Scientist: This site on a universal stress protein from Nevskiaceae mixes a strand's polar backbone with greasy and charged side chains. How does a small binder satisfy them together?

The target is: MANYQHILAAVDLDPHGERVLRHAQGMARLFGARLTVLHVVEFIPMDSGDALMIATPDLNRQLVDQARQQMEALCGRCEVPAEQLLVLQGSASGEIKRMAKERAVDLVVIGHHPRRGLAALFSHTDEHVVQRAPCDVLALRLPD

The starting 66-residue minibinder is: EIIALDFKKKLKKGEVFFSIDELFEAFPDANVLIIRNDGKYKPPVVYQIDDKGKLKLIYKDGKLIQ

The two are predicted to dock like this:
């Protein structure tokens, strides 16, 4: 089996994010690996097509600041040191793969949300991370 | 399915890819999958892990193992 030395947890700000983080912590303890916690705030371009919501540079900055505060609270509850947390803005799968490569991560931990019906055709992050991943990927089944 | 085809950029005739949804559906006892990558242009090898930590091979060489 692989001997992981650096694990990256890709954690969303949803009700299951803590479960993903705690699973990655368990893996890190099992292998004696370093842990990096990553949250990616997806960029909302100014021409997103939502006529009722106008994305601006200030709105994007506020979203990143809010996400950072929420991620810091989550890491605090899980006793993850703040220096292990990264909050970036960009494409979720793109930033996950780029950061894993730059930091020589050998395992990426992600959550998998079941998708059904036509919505399954647009499921994104976990499938995109697996495609051309620079390392192994662990997908954790999340409840509906 | 377009997502299942993302593994097929170098897909040979007769090979079948599965999405992560399809893997979890085919193996309802699996809560965790470990997808091992050995490089570009190859289908990954996938294991399930049970609640006791035991690994079981479920996908290799573009084929589901049942």
């Amino acid at each position: 089996m692989a001997n992981y030395q650096h694990i990256l947890a890709a954690v969303d700000l949803d009700p299951h994010g803590e479960r993903v983080l705690r699973h990655a912590q368990g893996m890190a303890r099992l292998f004696g690996a370093r842990l990096t916690v990553l949250h990616v705030v997806e960029f909302i371009p100014m021409d997103s097509g939502d006529a009722l919501m106008i994305a601006t540079p200030d709105l994007n900055r506020q979203l990143v600041d809010q996400a950072r505060q929420q991620m810091e609270a989550l890491c605090g509850r899980c006793e993850v040191p703040a220096e292990q947390l990264l909050v970036l803005q960009g494409s979720a799968s793109g930033e996950i793969k780029r950061m894993a490569k730059e930091r020589a991560v050998d395992l990426v931990v992600i959550g998998h949300h079941p998708r059904r019906g036509l919505a399954a055709l647009f499921s994104h992050t976990d499938e995109h991370v697996v495609q051309r991943a620079p390392c192994d990927v662990l997908a954790l089944r999340l409840p509906d | 399915e377009i997502i299942a085809l993302d593994f097929k950029k170098k897909l040979k005739k007769g090979e079948v890819f599965f999405s992560i949804d399809e893997l979890f559906e085919a193996f309802p006892d699996a809560n965790v999958l470990i997808i091992r990558n050995d490089g570009k242009y190859k289908p990954p090898v996938v294991y399930q892990i049970d609640d006791k930590g035991k690994l079981k091979l479920i996908y290799k060489d573009g084929k589901l193992i049942q």

Colleague: The structures and the effects on binding are all computed by a model, not measured. At the start, the binder's first strand pairs with the target's backbone at V137, A139 and R141, while its second helix lies against target H112.

Scientist: Take the best design so far as the reference. What does N31D do in the binder's first strand?

Colleague: It is predicted to be neutral, so N31 stays. Aspartate keeps the backbone hydrogen bond with target R141 and adds a salt bridge to it. The cost of pulling water from both charges may offset their attraction.

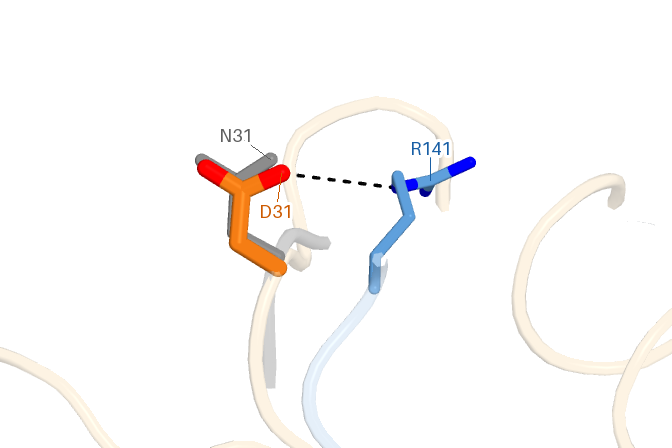
Binder change N31D beside target R141, with the old side chain gray, the new one orange and target residues blue. Dashes in these pictures mark polar contacts in a single prediction; the text follows the consensus of the predictions, so the two can differ.

Scientist: And L55M, in the third strand?

Colleague: The modelled interaction gets stronger, and this mutant becomes the reference. Both side chains touch target M1, and the binder shifts. Flexible methionine may fit there more comfortably.

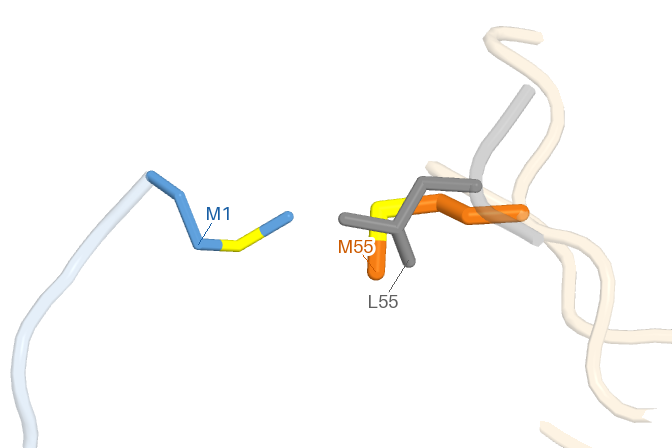
Binder change L55M beside target M1.

Scientist: What about M55V at the same position?

Colleague: It scores below the reference, so methionine stays. Valine still meets target M1, but the binder moves and its F24 leaves target A139. With leucine also behind methionine, a long, unbranched chain seems to suit this spot.

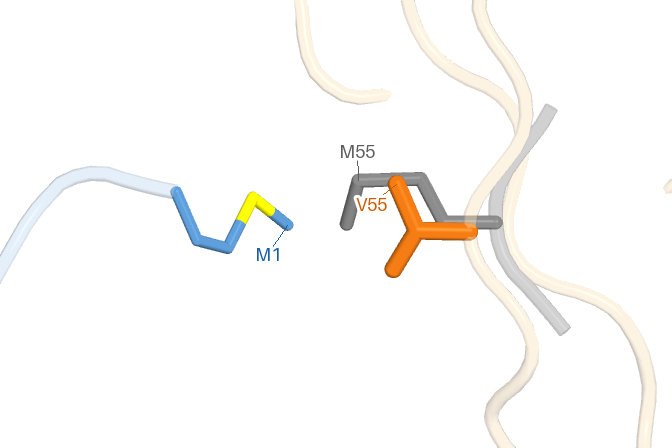
Binder change M55V beside target M1.

Scientist: How does R36Q fare in the first strand?

Colleague: It is predicted to be tolerated, without gain, and is not kept. Glutamine still rests against target D136 but loses the salt bridge to it and the contact with target A2. New contacts elsewhere may compensate, or the charge pair may be worth little.

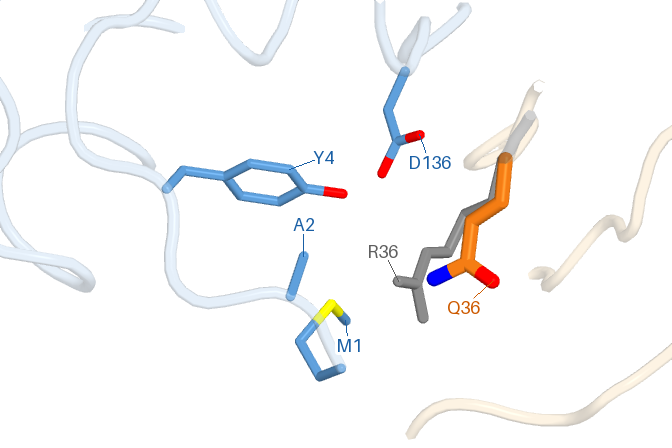
Binder change R36Q with target M1, A2, Y4 and D136.

Scientist: And F27D, in the loop after the second helix?

Colleague: The calculation disfavors it. The residue's backbone still bonds to target R141, but the binder shifts, bringing its D21 near the like-charged target E127. Phenylalanine may help by holding the loop in shape, and it stays.

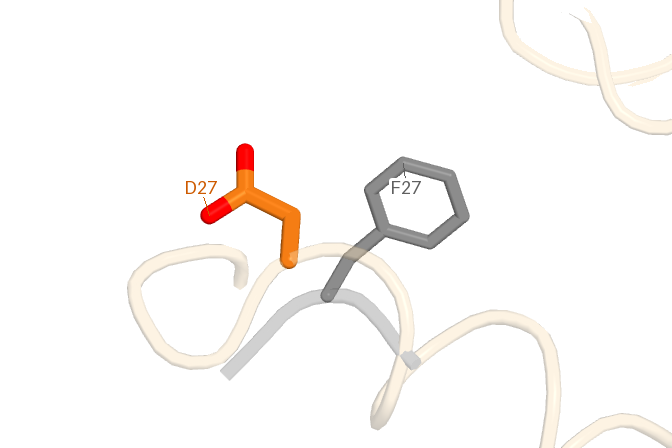
Binder change F27D, with no target residue close enough to draw.

Scientist: Within that helix, what does F24V do?

Colleague: The modelled interaction gets weaker, so F24 remains. Phenylalanine lies against target H112, A139 and R141. Valine loses A139 and the backbone hydrogen bond to R141, suggesting that the ring's reach helps seat the helix.

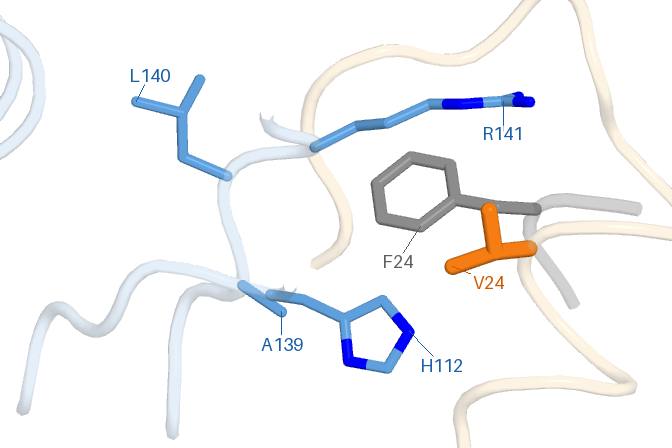
Binder change F24V with target H112, A139, L140 and R141.

Scientist: What about N37H, just past the first strand?

Colleague: It scores level with the reference and is not adopted. Asparagine hydrogen-bonds to target C135 and D136, whereas histidine bonds to the backbone of target V130, apparently an even trade.

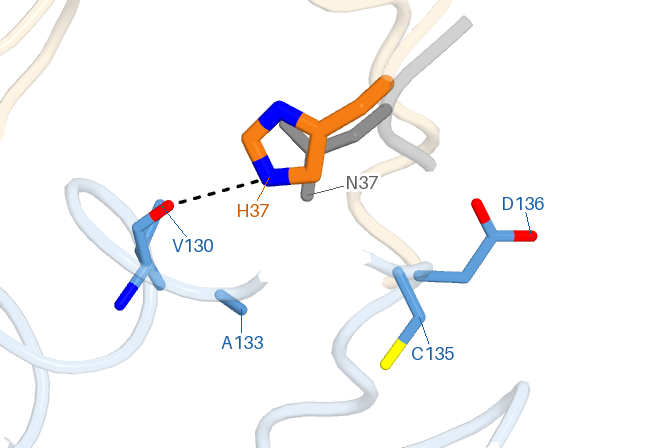
Binder change N37H with target V130, A133, C135 and D136.

Scientist: And G53F, in the third strand?

Colleague: That is predicted to be advantageous and joins M55 in the reference. Glycine has no lasting contact with the target, while phenylalanine reaches M27 and L30 on a target helix. Covering those greasy side chains plausibly explains the gain, though the binder also repositions.

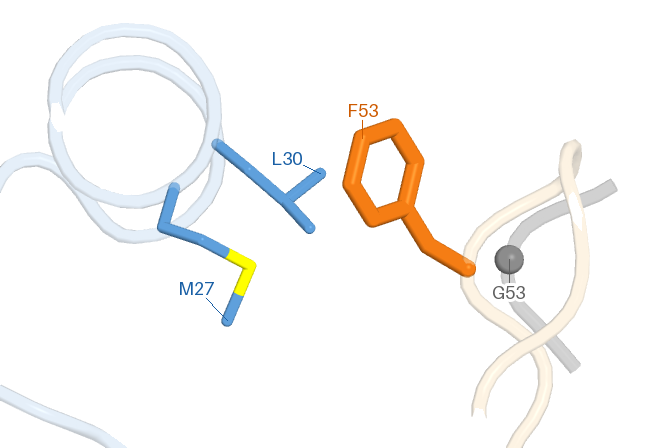
Binder change G53F near target M27 and L30, with the old binder overlaid on the new pose.

Scientist: What happens with V32A, in the first strand?

Colleague: It is favored by the calculation and carried forward. Valine touches target H23 and L138, and alanine touches L138 and L140. As the binder resettles, its I49 reaches target M27 and L138, and its F53 reaches target H23. A smaller side chain may let these neighbours close in.

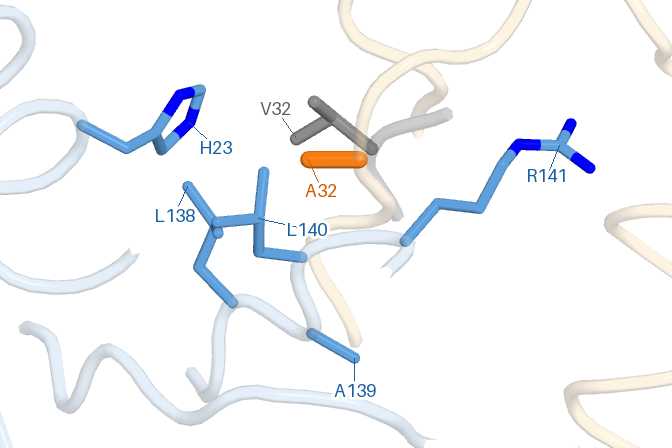
Binder change V32A with target H23 and L138 through R141.

Scientist: Back in the loop, how does N37K compare?

Colleague: The prediction is neutral, so N37 stays. In this reference, asparagine bonds to the backbone of target V130, and lysine adds bonds to those of Q131 and A133. Pinning down a flexible chain may cost what those bonds earn.

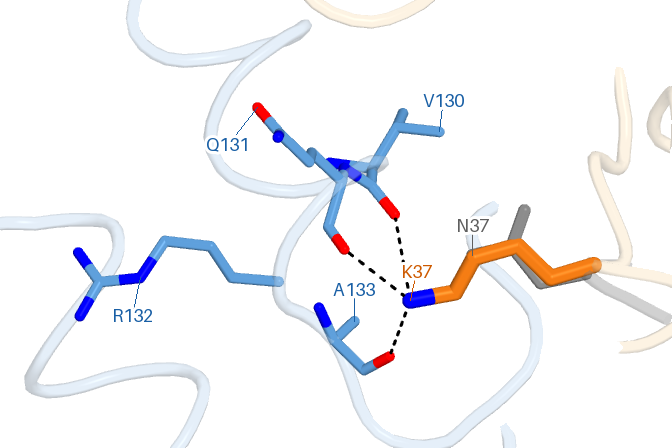
Binder change N37K with target V130, Q131, R132 and A133.

Scientist: And A32H, in the first strand?

Colleague: This mutant scores below the reference, which keeps alanine. Histidine still touches target L138 and L140, but binder I49 loses target L138 and binder F53 loses target H23. Both contacts arrive with alanine, supporting the idea that bulk here props the surfaces apart.

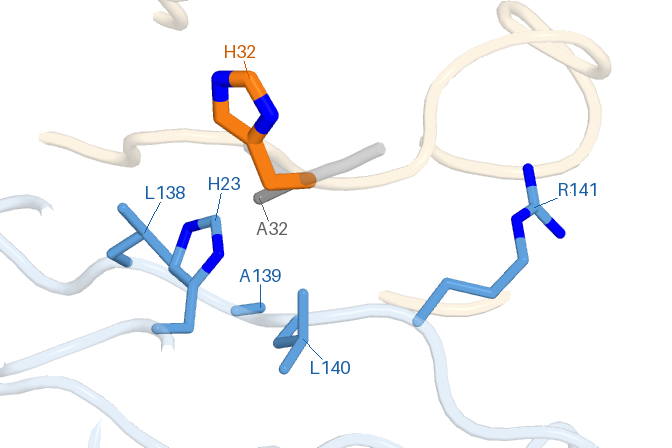
Binder change A32H with target H23 and L138 through R141.

Scientist: What does A30G do, just before that strand?

Colleague: It is predicted to be deleterious and is dropped. Alanine's backbone hydrogen bond to target R141 disappears, as do those from binder F24 and F27. Glycine probably loosens the loop that holds these backbone groups around the arginine.

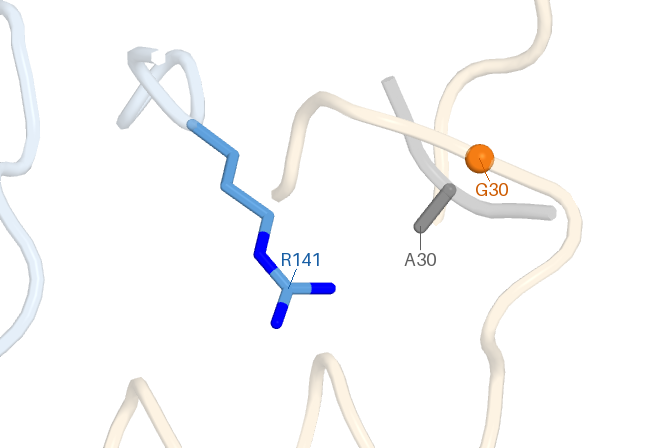
Binder change A30G beside target R141.

Scientist: How about I20M, in the second helix?

Colleague: The modelled interaction weakens, so I20 stays. Isoleucine sits against target H112, while methionine lies against target D126 and E127 and makes a backbone hydrogen bond to the latter. Acidic neighbours may suit a greasy chain less well than the histidine ring does.

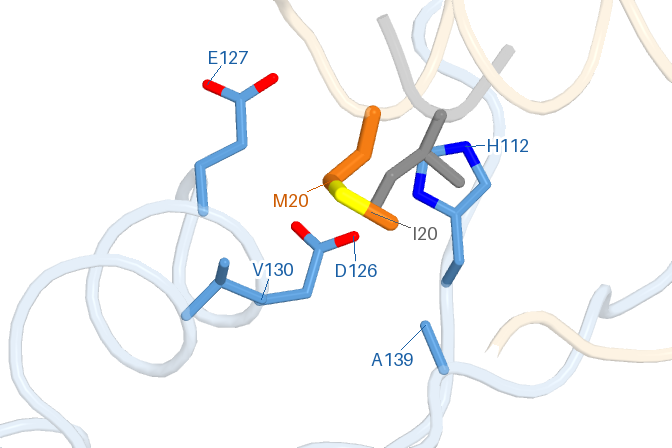
Binder change I20M with target H112, D126, E127, V130 and A139.

Scientist: And I2L, near the binder's amino terminus?

Colleague: It scores about the same and is not retained. Isoleucine only grazes target V130 and A133, and leucine just brushes target E127, so little seems to be at stake.

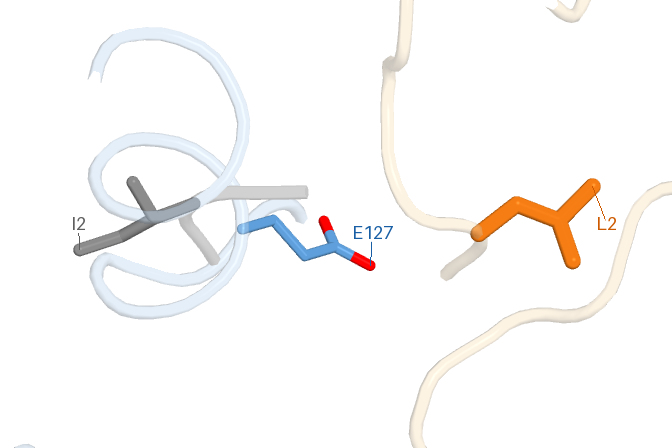
Binder change I2L near target E127, with the old binder overlaid on the new pose.

Scientist: What about Y47E, in the second strand?

Colleague: It is predicted to be severely damaging, and tyrosine stays. Neither residue keeps a contact with the target, so direct contacts cannot explain this. The binder shifts, its I34 losing target Y4 and D136 and its I49 losing target M27. Perhaps tyrosine supports the binder's own fold in a way that charged glutamate cannot.

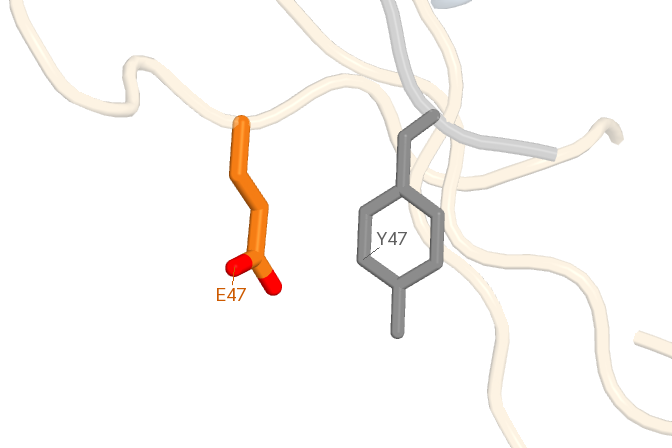
Binder change Y47E, with the old binder overlaid on the new pose and no target residue close enough to draw.

Scientist: And D21V, in the second helix?

Colleague: That is disfavored by the calculation, so D21 remains. Its hydrogen bond to target H112 gives way to valine resting against target R115, apparently a poor substitute for the polar contact.

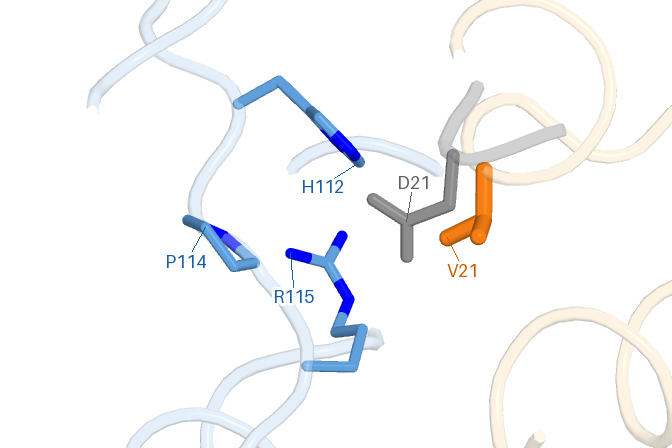
Binder change D21V with target H112, P114 and R115.

Scientist: Which design comes out best overall?

Colleague: The one carrying L55M, G53F and V32A, which scores far above the start and has a confidently predicted interface.

Its sequence is: EIIALDFKKKLKKGEVFFSIDELFEAFPDANALIIRNDGKYKPPVVYQIDDKFKMKLIYKDGKLIQ

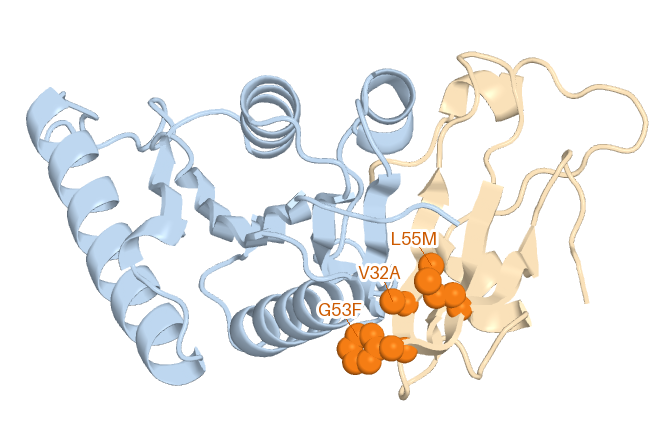
The final complex, with the target pale blue, the binder pale orange and the side chains from V32A, G53F and L55M as orange spheres.

Scientist: So what does this target want from a binder?

Colleague: The predictions favor a strand, binder residues 31 to 35, paired with the target's backbone from V137 to R141, with a small alanine at 32. Beside it, they favor greasy side chains: binder F53 and I49 over target M27, and flexible M55 against target M1. Target H112 is best served by the binder's branched I20, hydrogen-bonding D21 and aromatic F24, while binder backbone at 24, 27 and 30 holds target R141.

They argue against bulk at binder position 32, glycine at 30, and acidic replacements for F27 or Y47, whose rings may matter indirectly. An extra salt bridge at 31 or more hydrogen bonds at 37 bring no predicted gain, so the calculated advantage seems to lie in close nonpolar packing beside the paired strand.